How does a binder grip a surface that offers mostly hydrocarbon? The site considered here, on toluene monooxygenase from Pseudomonadota, is a patch of strands and loops rich in leucine and proline, with a histidine among them. A partner must fit those nonpolar shapes without stranding the polar groups it buries. The complexes described here are models, and every binding outcome is a prediction drawn from them, not a measurement.

The target sequence is: MALFPIIGRFEGDFVPHLCPVDTDDTMPVIAEKVAVHSVARRVPPNPDAQGYEVLVDGEVIAEDRTLGELNLAPLYWVDVRWKRA

The binder is a nanobody that starts as: QVQLVETGGGLVQPGGSLKLSCAASGSSVSDYAMGWYRQAPGKQRELVATMFTDGGTWSEDSVKGRFTISRDNAKNTVYLQMNSLKPEDTAVYYCNAIDTDRNLEQYWGQGTQVTVSS

Structure prediction before any mutation:
């Protein structure tokens, strides 16, 4: 369990953010930490969405995976979007 | 906008210590994710340590336990305490500020040379 820096970008936001996350964070927790910088700011809220999903290198990451399991370099680019049906 | 000036580099023997300073002006260091990077000859610049806006820190595995990033808001200065220095720590060290809410706008200092040599 340790803080780790990523660069997060929410789909539809043109502004990426440096986000502190924890190596024990699961994908939904990471997604919330990224989304807080974008949703209801440059990205409108989506009340019909059933959560978020996290992408690394264009691939959706399973929700039960942790950040530490991904073995990312610091400041790695992480995308987040509304979960697709 | 913030301007950054590093000081404290120099020549030191293996096992020695140095404390780098990054004095900021124009804006408060507490508004940025502050970081120390280093670039050794022939290598890409790498992030060594960062302090998030809330004061939490991260450091790279090869320096964890030896280097400590800290911040003094009253002096508007960020530090890197480097202990147990090794020849592979030889590099130009750069201070960096990232505006996490404004398109990751970055500000860099001029760098300070650290040389670890017998």
């Amino acid at each position: 369990m340790a803080l780790f820096p990523i660069i997060g970008r929410f789909e539809g936001d043109f502004v990426p953010h440096l986000c502190p996350v924890d190596t024990d964070d699961t994908m939904p927790v990471i997604a919330e930490k990224v989304a807080v910088h974008s949703v209801a700011r440059r990205v409108p809220p989506n009340p019909d969405a059933q959560g978020y999903e996290v992408l690394v290198d264009g691939e959706v990451i399973a929700e039960d995976r942790t950040l530490g399991e991904l073995n990312l370099a610091p400041l790695y680019w992480v995308d987040v979007r509304w979960k697709r049906a | 906008q913030v301007q950054l000036v590093e000081t404290g580099g120099g020549l030191v023997q293996p096992g020695g210590s140095l404390k780098l300073s990054c004095a900021a002006s124009g804006s408060s260091v507490s508004d940025y994710a502050m970081g120390w990077y280093r670039q050794a000859p022939g290598k890409q610049r790498e992030l060594v340590a960062t302090m998030f806006t809330d004061g939490g820190t991260w450091s790279e595995d090869s320096v964890k336990g030896r280097f400590t990033i800290s911040r003094d808001n009253a002096k508007n200065t960020v530090y890197l305490q480097m202990n147990s220095l090794k020849p592979e720590d030889t590099a130009v060290y750069y201070c960096n500020a990232i505006d996490t809410d404004r398109n990751l706008e970055q500000y860099w200092g001029q760098g300070t040379q650290v040389t670890v040599s017998s």

Residues are numbered sequentially along each chain, not by an antibody scheme. At the outset, binder Phe52 and Trp58 in CDR2 cover the area around target Leu3 and Pro5, while CDR3 lies along target Pro16, His17 and Leu18. Each round alters the incumbent, the best design so far, and is judged against it. Swaps always refer to binder residues.

The first round puts isoleucine in place of Thr53 in CDR2 and aspartate in place of Thr100 in CDR3. The result ranks higher and becomes the incumbent. Position 53 has no lasting target contact either way. Thr100 hydrogen-bonds to target His17 through backbone and leans on Leu18, whereas Asp100 lies against His17 and hydrogen-bonds to both it and the Leu18 backbone. Binder Ala33 loses touch with target Leu18. The carboxylate plausibly drives the gain, though the swaps are not separated.

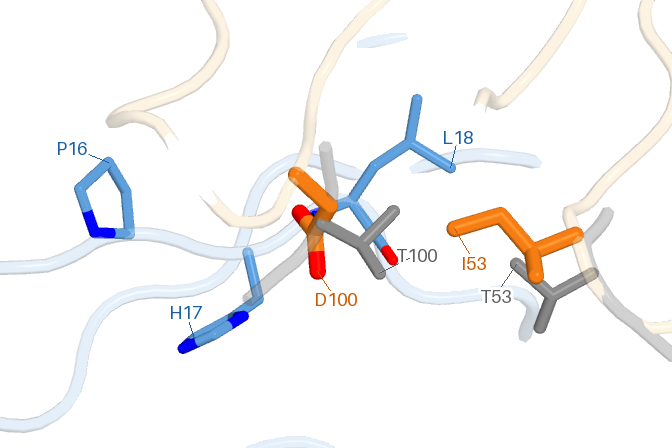
Aspartate in place of Thr100 and isoleucine in place of Thr53, near target Pro16, His17 and Leu18, with old side chains gray, new ones orange and target residues blue. In every panel, a dashed line is a polar contact in that particular model; only those that persist from model to model count as bonds in the text.

Next come alanine in place of Asp54 in CDR2, with leucine in place of Asn103 and glutamate in place of Gln106 in CDR3. Together they are expected to help, and all are carried forward. Asn103 only grazes target Phe14 and Pro16, but Leu103 settles against Val15, a natural nonpolar pairing. Binder Ala33 also regains target Leu18. Positions 54 and 106 make no consistent contact before or after, so the leucine is the likeliest contributor, without proof.

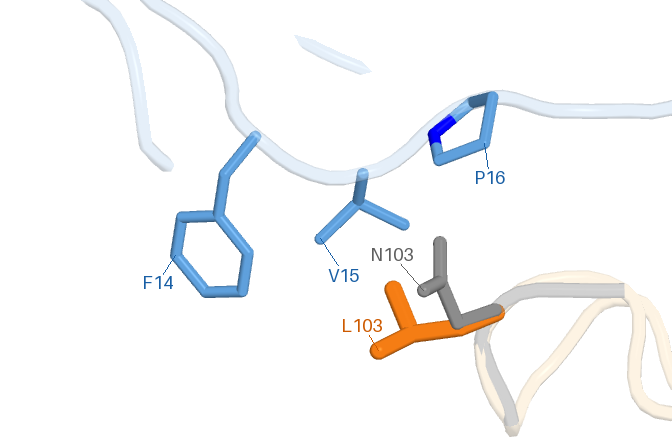
Leucine in place of Asn103, with target Phe14, Val15 and Pro16.

With asparagine in place of Ile98 in CDR3 and valine in place of Asp100, the design is a much poorer predicted binder. Both new residues touch target Leu18, but valine's side chain cannot form aspartate's hydrogen bonds, and asparagine sets a polar amide where hydrocarbon met hydrocarbon. Binder Leu47 also loses target Pro74, and binder Leu104 loses target His17. The incumbent stays.

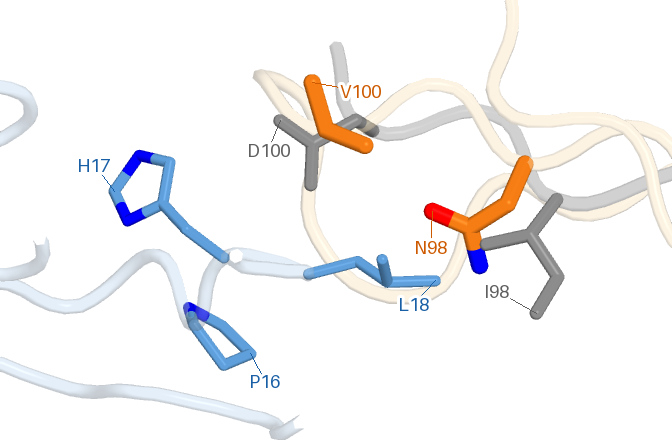
Valine in place of Asp100 and asparagine in place of Ile98, with target Pro16, His17 and Leu18.

In CDR2, leucine in place of Phe52 and tyrosine in place of Gly56 rank far lower. The incumbent's Phe52 spans target Leu3, Pro5, Leu18 and Pro20, while Gly56 just skims Leu3. The variant has no reliably modeled position on the target, so its contacts cannot be read. Losing the broad ring or crowding the glycine's space could each be responsible.

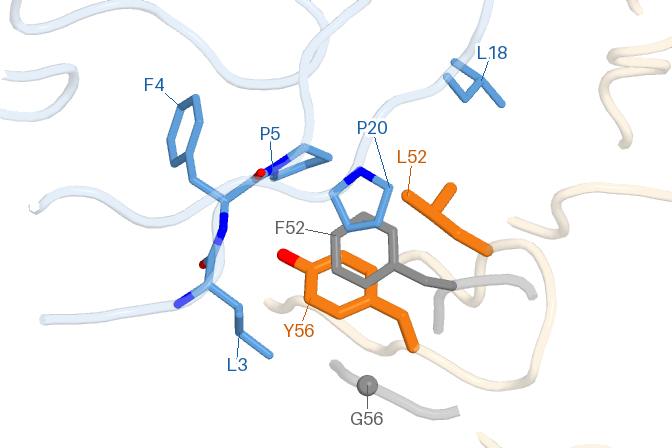
Leucine in place of Phe52 and tyrosine in place of Gly56, with target Leu3, Phe4, Pro5, Leu18 and Pro20.

Round five combines threonine in place of Gly56, glycine in place of Asp100 and isoleucine in place of Leu103. This is expected to hurt badly. Thr56 still only brushes target Leu3, and Gly100 gives up the aspartate's contacts. CDR3 seems to rearrange: Ile103 leaves target Val15 for Ile7, Pro16, His17 and Leu18, and binder Ile103 and Asp101 form backbone hydrogen bonds with target Pro16 and Leu18, respectively. Binder Tyr37 gains target Leu75, but binder Ala33 and Ile98 lose target Leu18, and binder Leu47 loses target Pro74. New contacts need not repay the ones they displace.

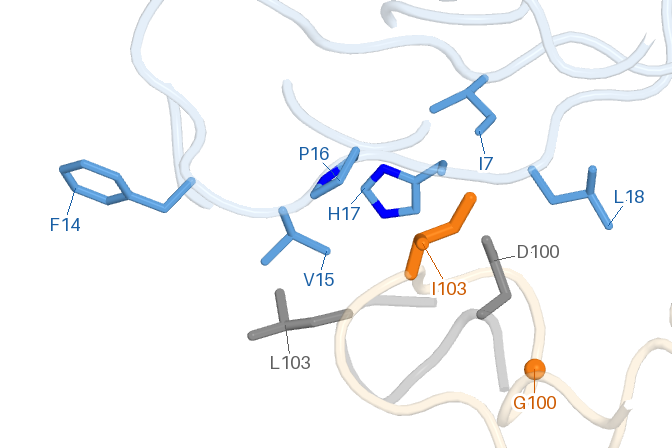
Isoleucine in place of Leu103 and glycine in place of Asp100, with target Ile7 and the stretch from Phe14 to Leu18.

Serine in place of Phe52, leucine in place of Gly56 and valine in place of Leu104 give a far poorer predicted binder. No trustworthy arrangement of the complex emerges. In the incumbent, CDR3's Leu104 reaches target Ile7, Pro16 and His17, so shortening it while removing the Phe52 ring probably strips nonpolar cover from both loops.

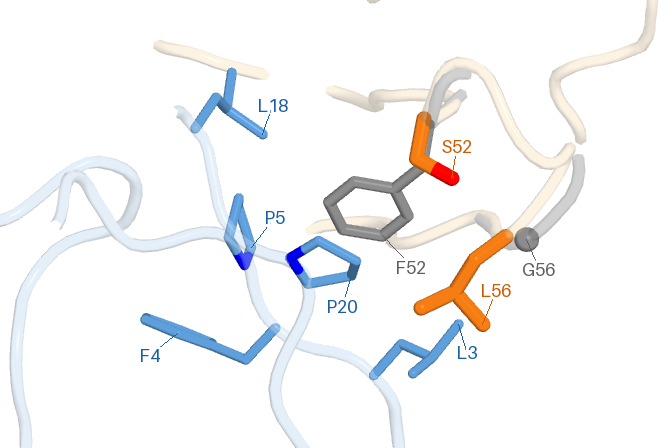
Serine in place of Phe52 and leucine in place of Gly56, overlaid on the incumbent's pose, with target Leu3, Pro5, Leu18 and Pro20.

The following round tries lysine in place of Ala33 in CDR1, arginine in place of Gly56 and valine in place of Asp100. It ranks much lower. Small residues beside target Leu18 and Leu3 become long, charged ones, an awkward match for leucines, and the carboxylate goes too. The model cannot place this variant with confidence, so these explanations remain guesses.

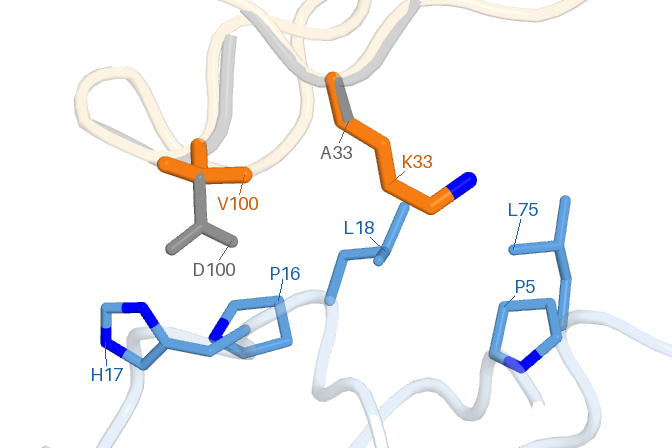
Valine in place of Asp100 and lysine in place of Ala33, overlaid on the incumbent's pose, with target Pro5, His17, Leu18 and Leu75.

Tyrosine in place of Phe52, alanine in place of Thr57 and methionine in place of Trp58, all in CDR2, are expected to hurt greatly. How this variant would sit is uncertain. The incumbent's Thr57 hardly meets target Leu3, but Trp58 lies across Leu3, Phe4, Pro5 and Pro74. Flat rings stack well against prolines, and a flexible methionine may be a poor substitute, though tyrosine's added hydroxyl could also interfere.

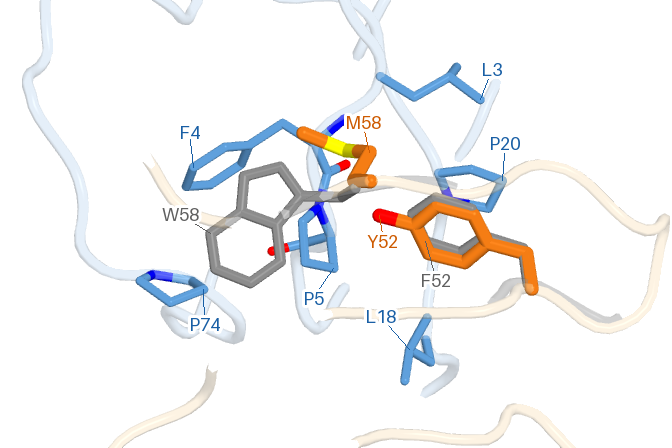
Tyrosine in place of Phe52 and methionine in place of Trp58, overlaid on the incumbent's pose, with target Leu3, Phe4, Pro5, Leu18, Pro20 and Pro74.

Round nine brings glycine in place of Ala33, arginine in place of Ile98 and aspartate in place of Leu104, and ranks far below the incumbent. Arg98 still touches target Leu18, but Gly33 and Asp104 hold no steady contact. Although binder Leu103 picks up target Pro16, the unchanged Asp100 loses its hydrogen bonds and its hold on target His17, merely resting against Leu18. Those bonds seem to depend on the surrounding residues.

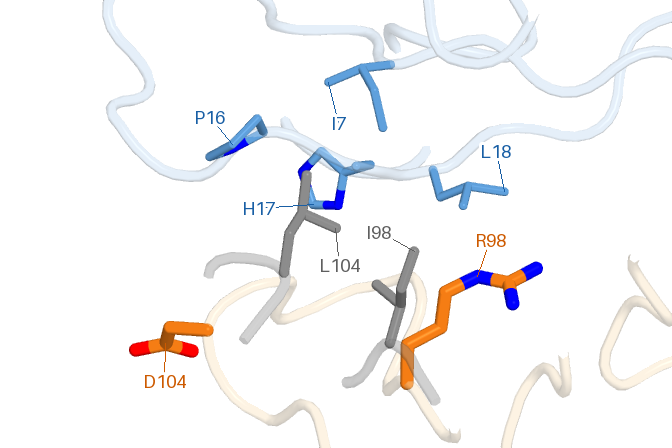
Aspartate in place of Leu104 and arginine in place of Ile98, with target Ile7, Pro16, His17 and Leu18.

A single swap, serine in place of Asp100, makes a much poorer predicted binder. The complex no longer models convincingly, and here the loss belongs to one position. Serine can hydrogen-bond, but it is shorter and uncharged, and presumably cannot bridge target His17 and the Leu18 backbone as a carboxylate does.

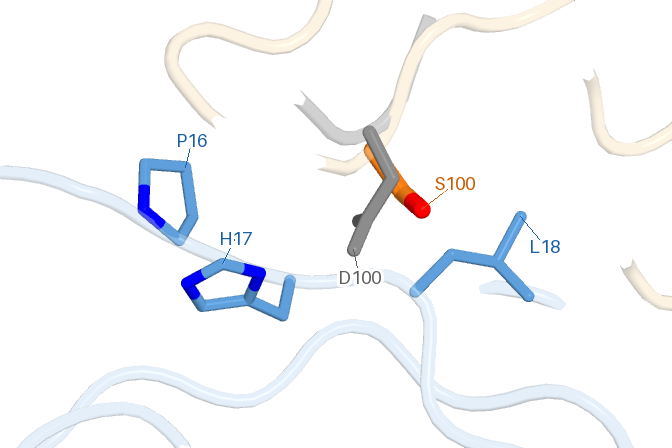
Serine in place of Asp100, overlaid on the incumbent's pose, with target Pro16, His17 and Leu18.

Aspartate in place of Ala33, paired with asparagine in place of Leu104, is expected to hurt considerably. Asp33 still meets target Leu18, now setting a charge against hydrocarbon, while Asn104 lets go of target Ile7, Pro16 and His17. Binder Leu103 takes over Ile7 and Pro16, but binder Asp100 loses its hydrogen bond to target His17, and binder Ile98 and Leu47 lose target Leu18 and Pro74, respectively. As in round nine, a polar residue at 104 accompanies a disturbed Asp100.

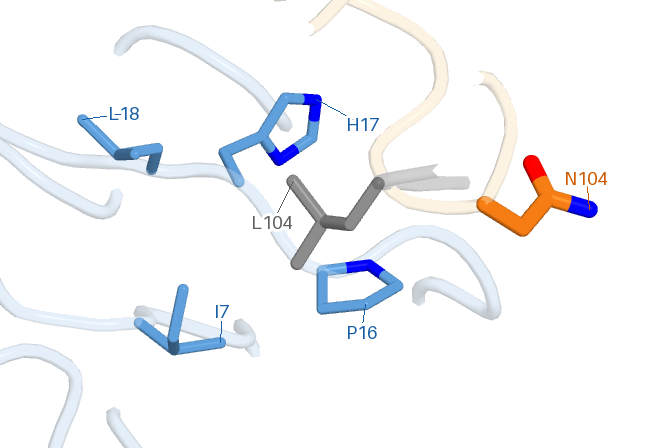
Asparagine in place of Leu104, with target Ile7, Pro16, His17 and Leu18.

The design with glutamine in place of Phe52, tyrosine in place of Asp100 and tyrosine in place of Leu104 ranks far lower. It yields no dependable complex to inspect. A polar amide replaces the ring over target Pro5 and Leu18, and bulky rings replace the residues flanking target His17, so blame cannot be apportioned.

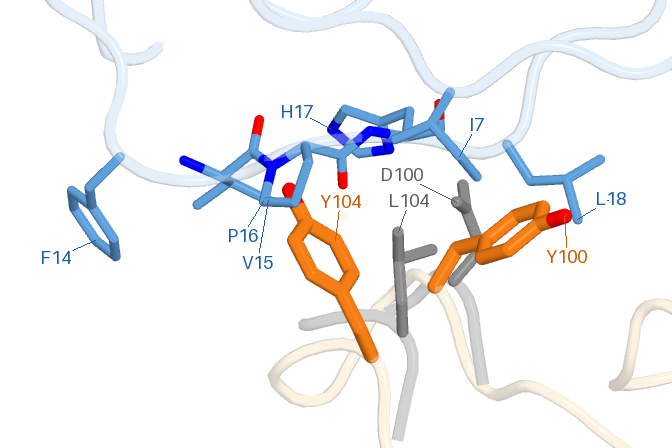
Tyrosine in place of both Leu104 and Asp100, overlaid on the incumbent's pose, with target Ile7 and Phe14 through Leu18.

Isoleucine in place of Thr57, threonine in place of Asp100 and asparagine in place of Leu103 produce a much poorer predicted binder. Ile57, like threonine, scarcely reaches target Leu3. The other swaps restore starting residues: Thr100 leans on target Leu18 without the aspartate's hydrogen bonds, and Asn103 only skims target Phe14, Val15 and Pro16. This supports the reading of the first two rounds.

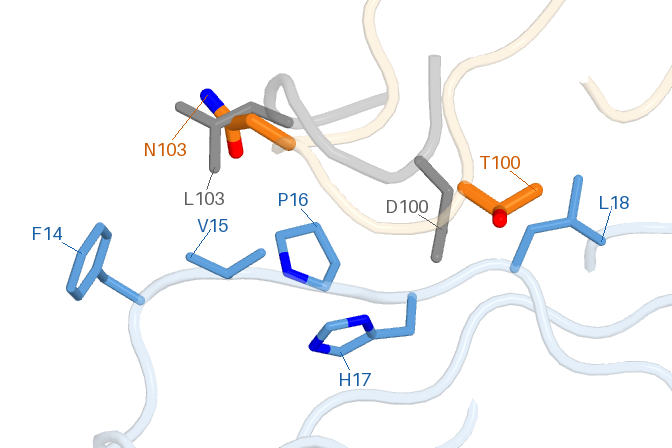
Threonine in place of Asp100 and asparagine in place of Leu103, with target Phe14 through Leu18.

Leucine in place of Phe52, on its own, is expected to hurt substantially. Leucine keeps target Leu3, Leu18 and Pro20 but misses Pro5, and binder Ala33 slips off target Leu18. Being nonpolar is apparently not enough here, and the ring's breadth seems to matter. This swap could by itself account for round four.

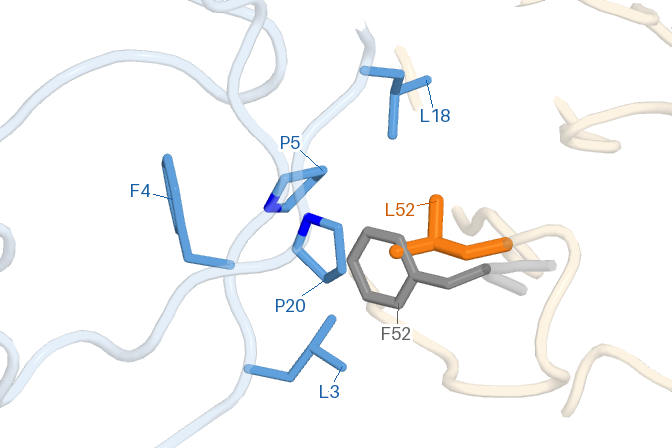
Leucine in place of Phe52, with target Leu3, Phe4, Pro5, Leu18 and Pro20.

Leucine in place of Phe52 together with phenylalanine in place of Trp58 ranks much lower than the incumbent. Unlike the leucine-only variant, this one cannot be positioned reliably. That hints that tryptophan's larger ring helps hold target Phe4, Pro5 and Pro74, although position 58 is not tested alone.

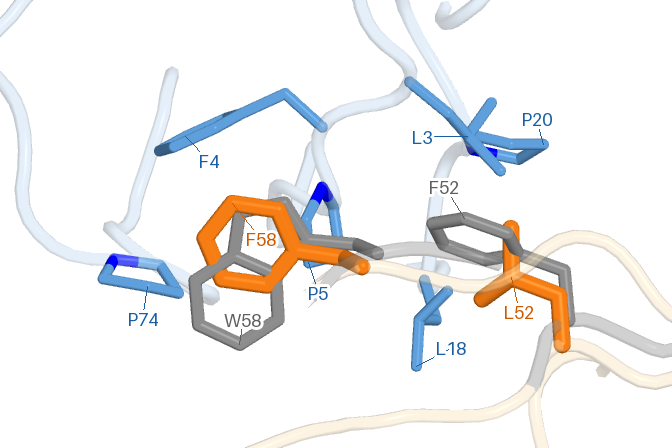
Phenylalanine in place of Trp58 and leucine in place of Phe52, overlaid on the incumbent's pose, with target Leu3, Phe4, Pro5, Leu18, Pro20 and Pro74.

With leucine in place of Thr50 in CDR2, the design is a better predicted binder and takes over as incumbent. Thr50 touches target Pro5 in the starting design but no longer does so steadily. Leu50 restores that contact, probably because its longer, nonpolar side chain fills space beside the proline. Binder Ala33 loses target Leu18 again, which suggests that contact is dispensable.

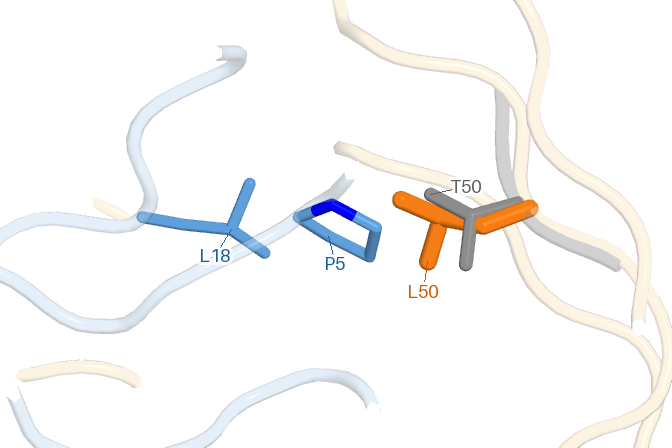
Leucine in place of Thr50, with target Pro5 and Leu18.

Another round puts tryptophan in place of Phe52, tyrosine in place of Thr57 and phenylalanine in place of Ile98. The variant ranks far lower. Trp52 keeps phenylalanine's partners, adds target Phe4 and Cys19, and hydrogen-bonds to the target's Leu18 backbone. Phe98 adds target Ile7 and binder Leu50 gains target Leu18, while Tyr57 stays marginal at target Leu3. However, binder Asp100 loses its hydrogen bond to target His17, binder Leu104 loses that histidine too, and binder Leu47 loses target Pro74. The extra bulk may push CDR3 out of position.

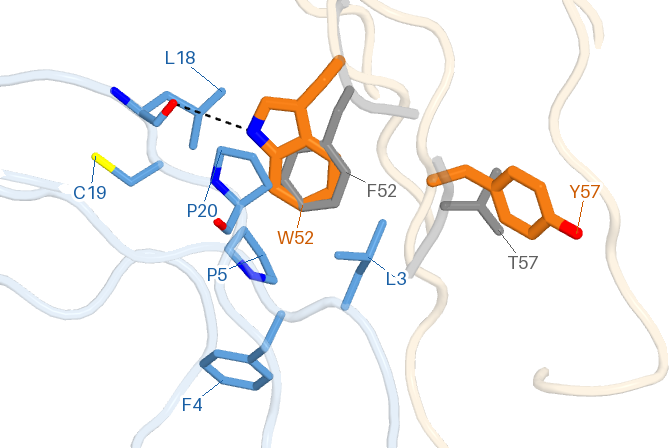
Tryptophan in place of Phe52 and tyrosine in place of Thr57, with target Leu3, Phe4, Pro5, Leu18, Cys19 and Pro20.

The best design overall comes from round sixteen and carries Leu50, Ile53, Ala54, Asp100, Leu103 and Glu106. It ranks far higher than the start, and its interface is modeled with confidence.

Its sequence is: QVQLVETGGGLVQPGGSLKLSCAASGSSVSDYAMGWYRQAPGKQRELVALMFIAGGTWSEDSVKGRFTISRDNAKNTVYLQMNSLKPEDTAVYYCNAIDDDRLLEEYWGQGTQVTVSS

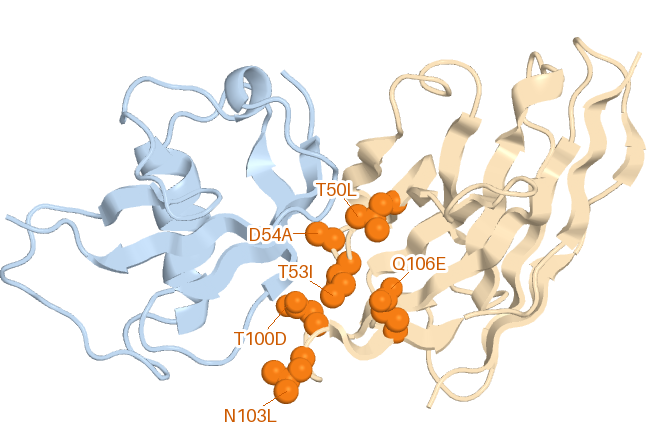
The final complex, with the target pale blue, the binder pale orange and side chains that differ from the start as orange spheres.

For this target, the predictions favor a closely fitted nonpolar surface with a polar anchor. Single swaps give the firmest evidence: aspartate at binder position 100 for target His17 and the Leu18 backbone, phenylalanine at 52 across target Leu3, Pro5, Leu18 and Pro20, and leucine at 50 against target Pro5. Combined swaps point more tentatively to a large aromatic, Trp58, over target Phe4, Pro5 and Pro74, and to aliphatic side chains in CDR3: Ile98 on target Leu18, Leu103 on target Val15, and Leu104 along target Ile7 and Pro16 through Leu18. Framework Leu47, never varied, covers target Pro74 and Leu75.

The predictions disfavor replacing the anchor's carboxylate or shrinking the CDR2 rings. With less certainty, they also disfavor polar or charged side chains at binder positions 33, 98 and 104, and added bulk at 56. Above all, they argue against gaining contacts at the expense of the hydrogen bond between binder Asp100 and target His17.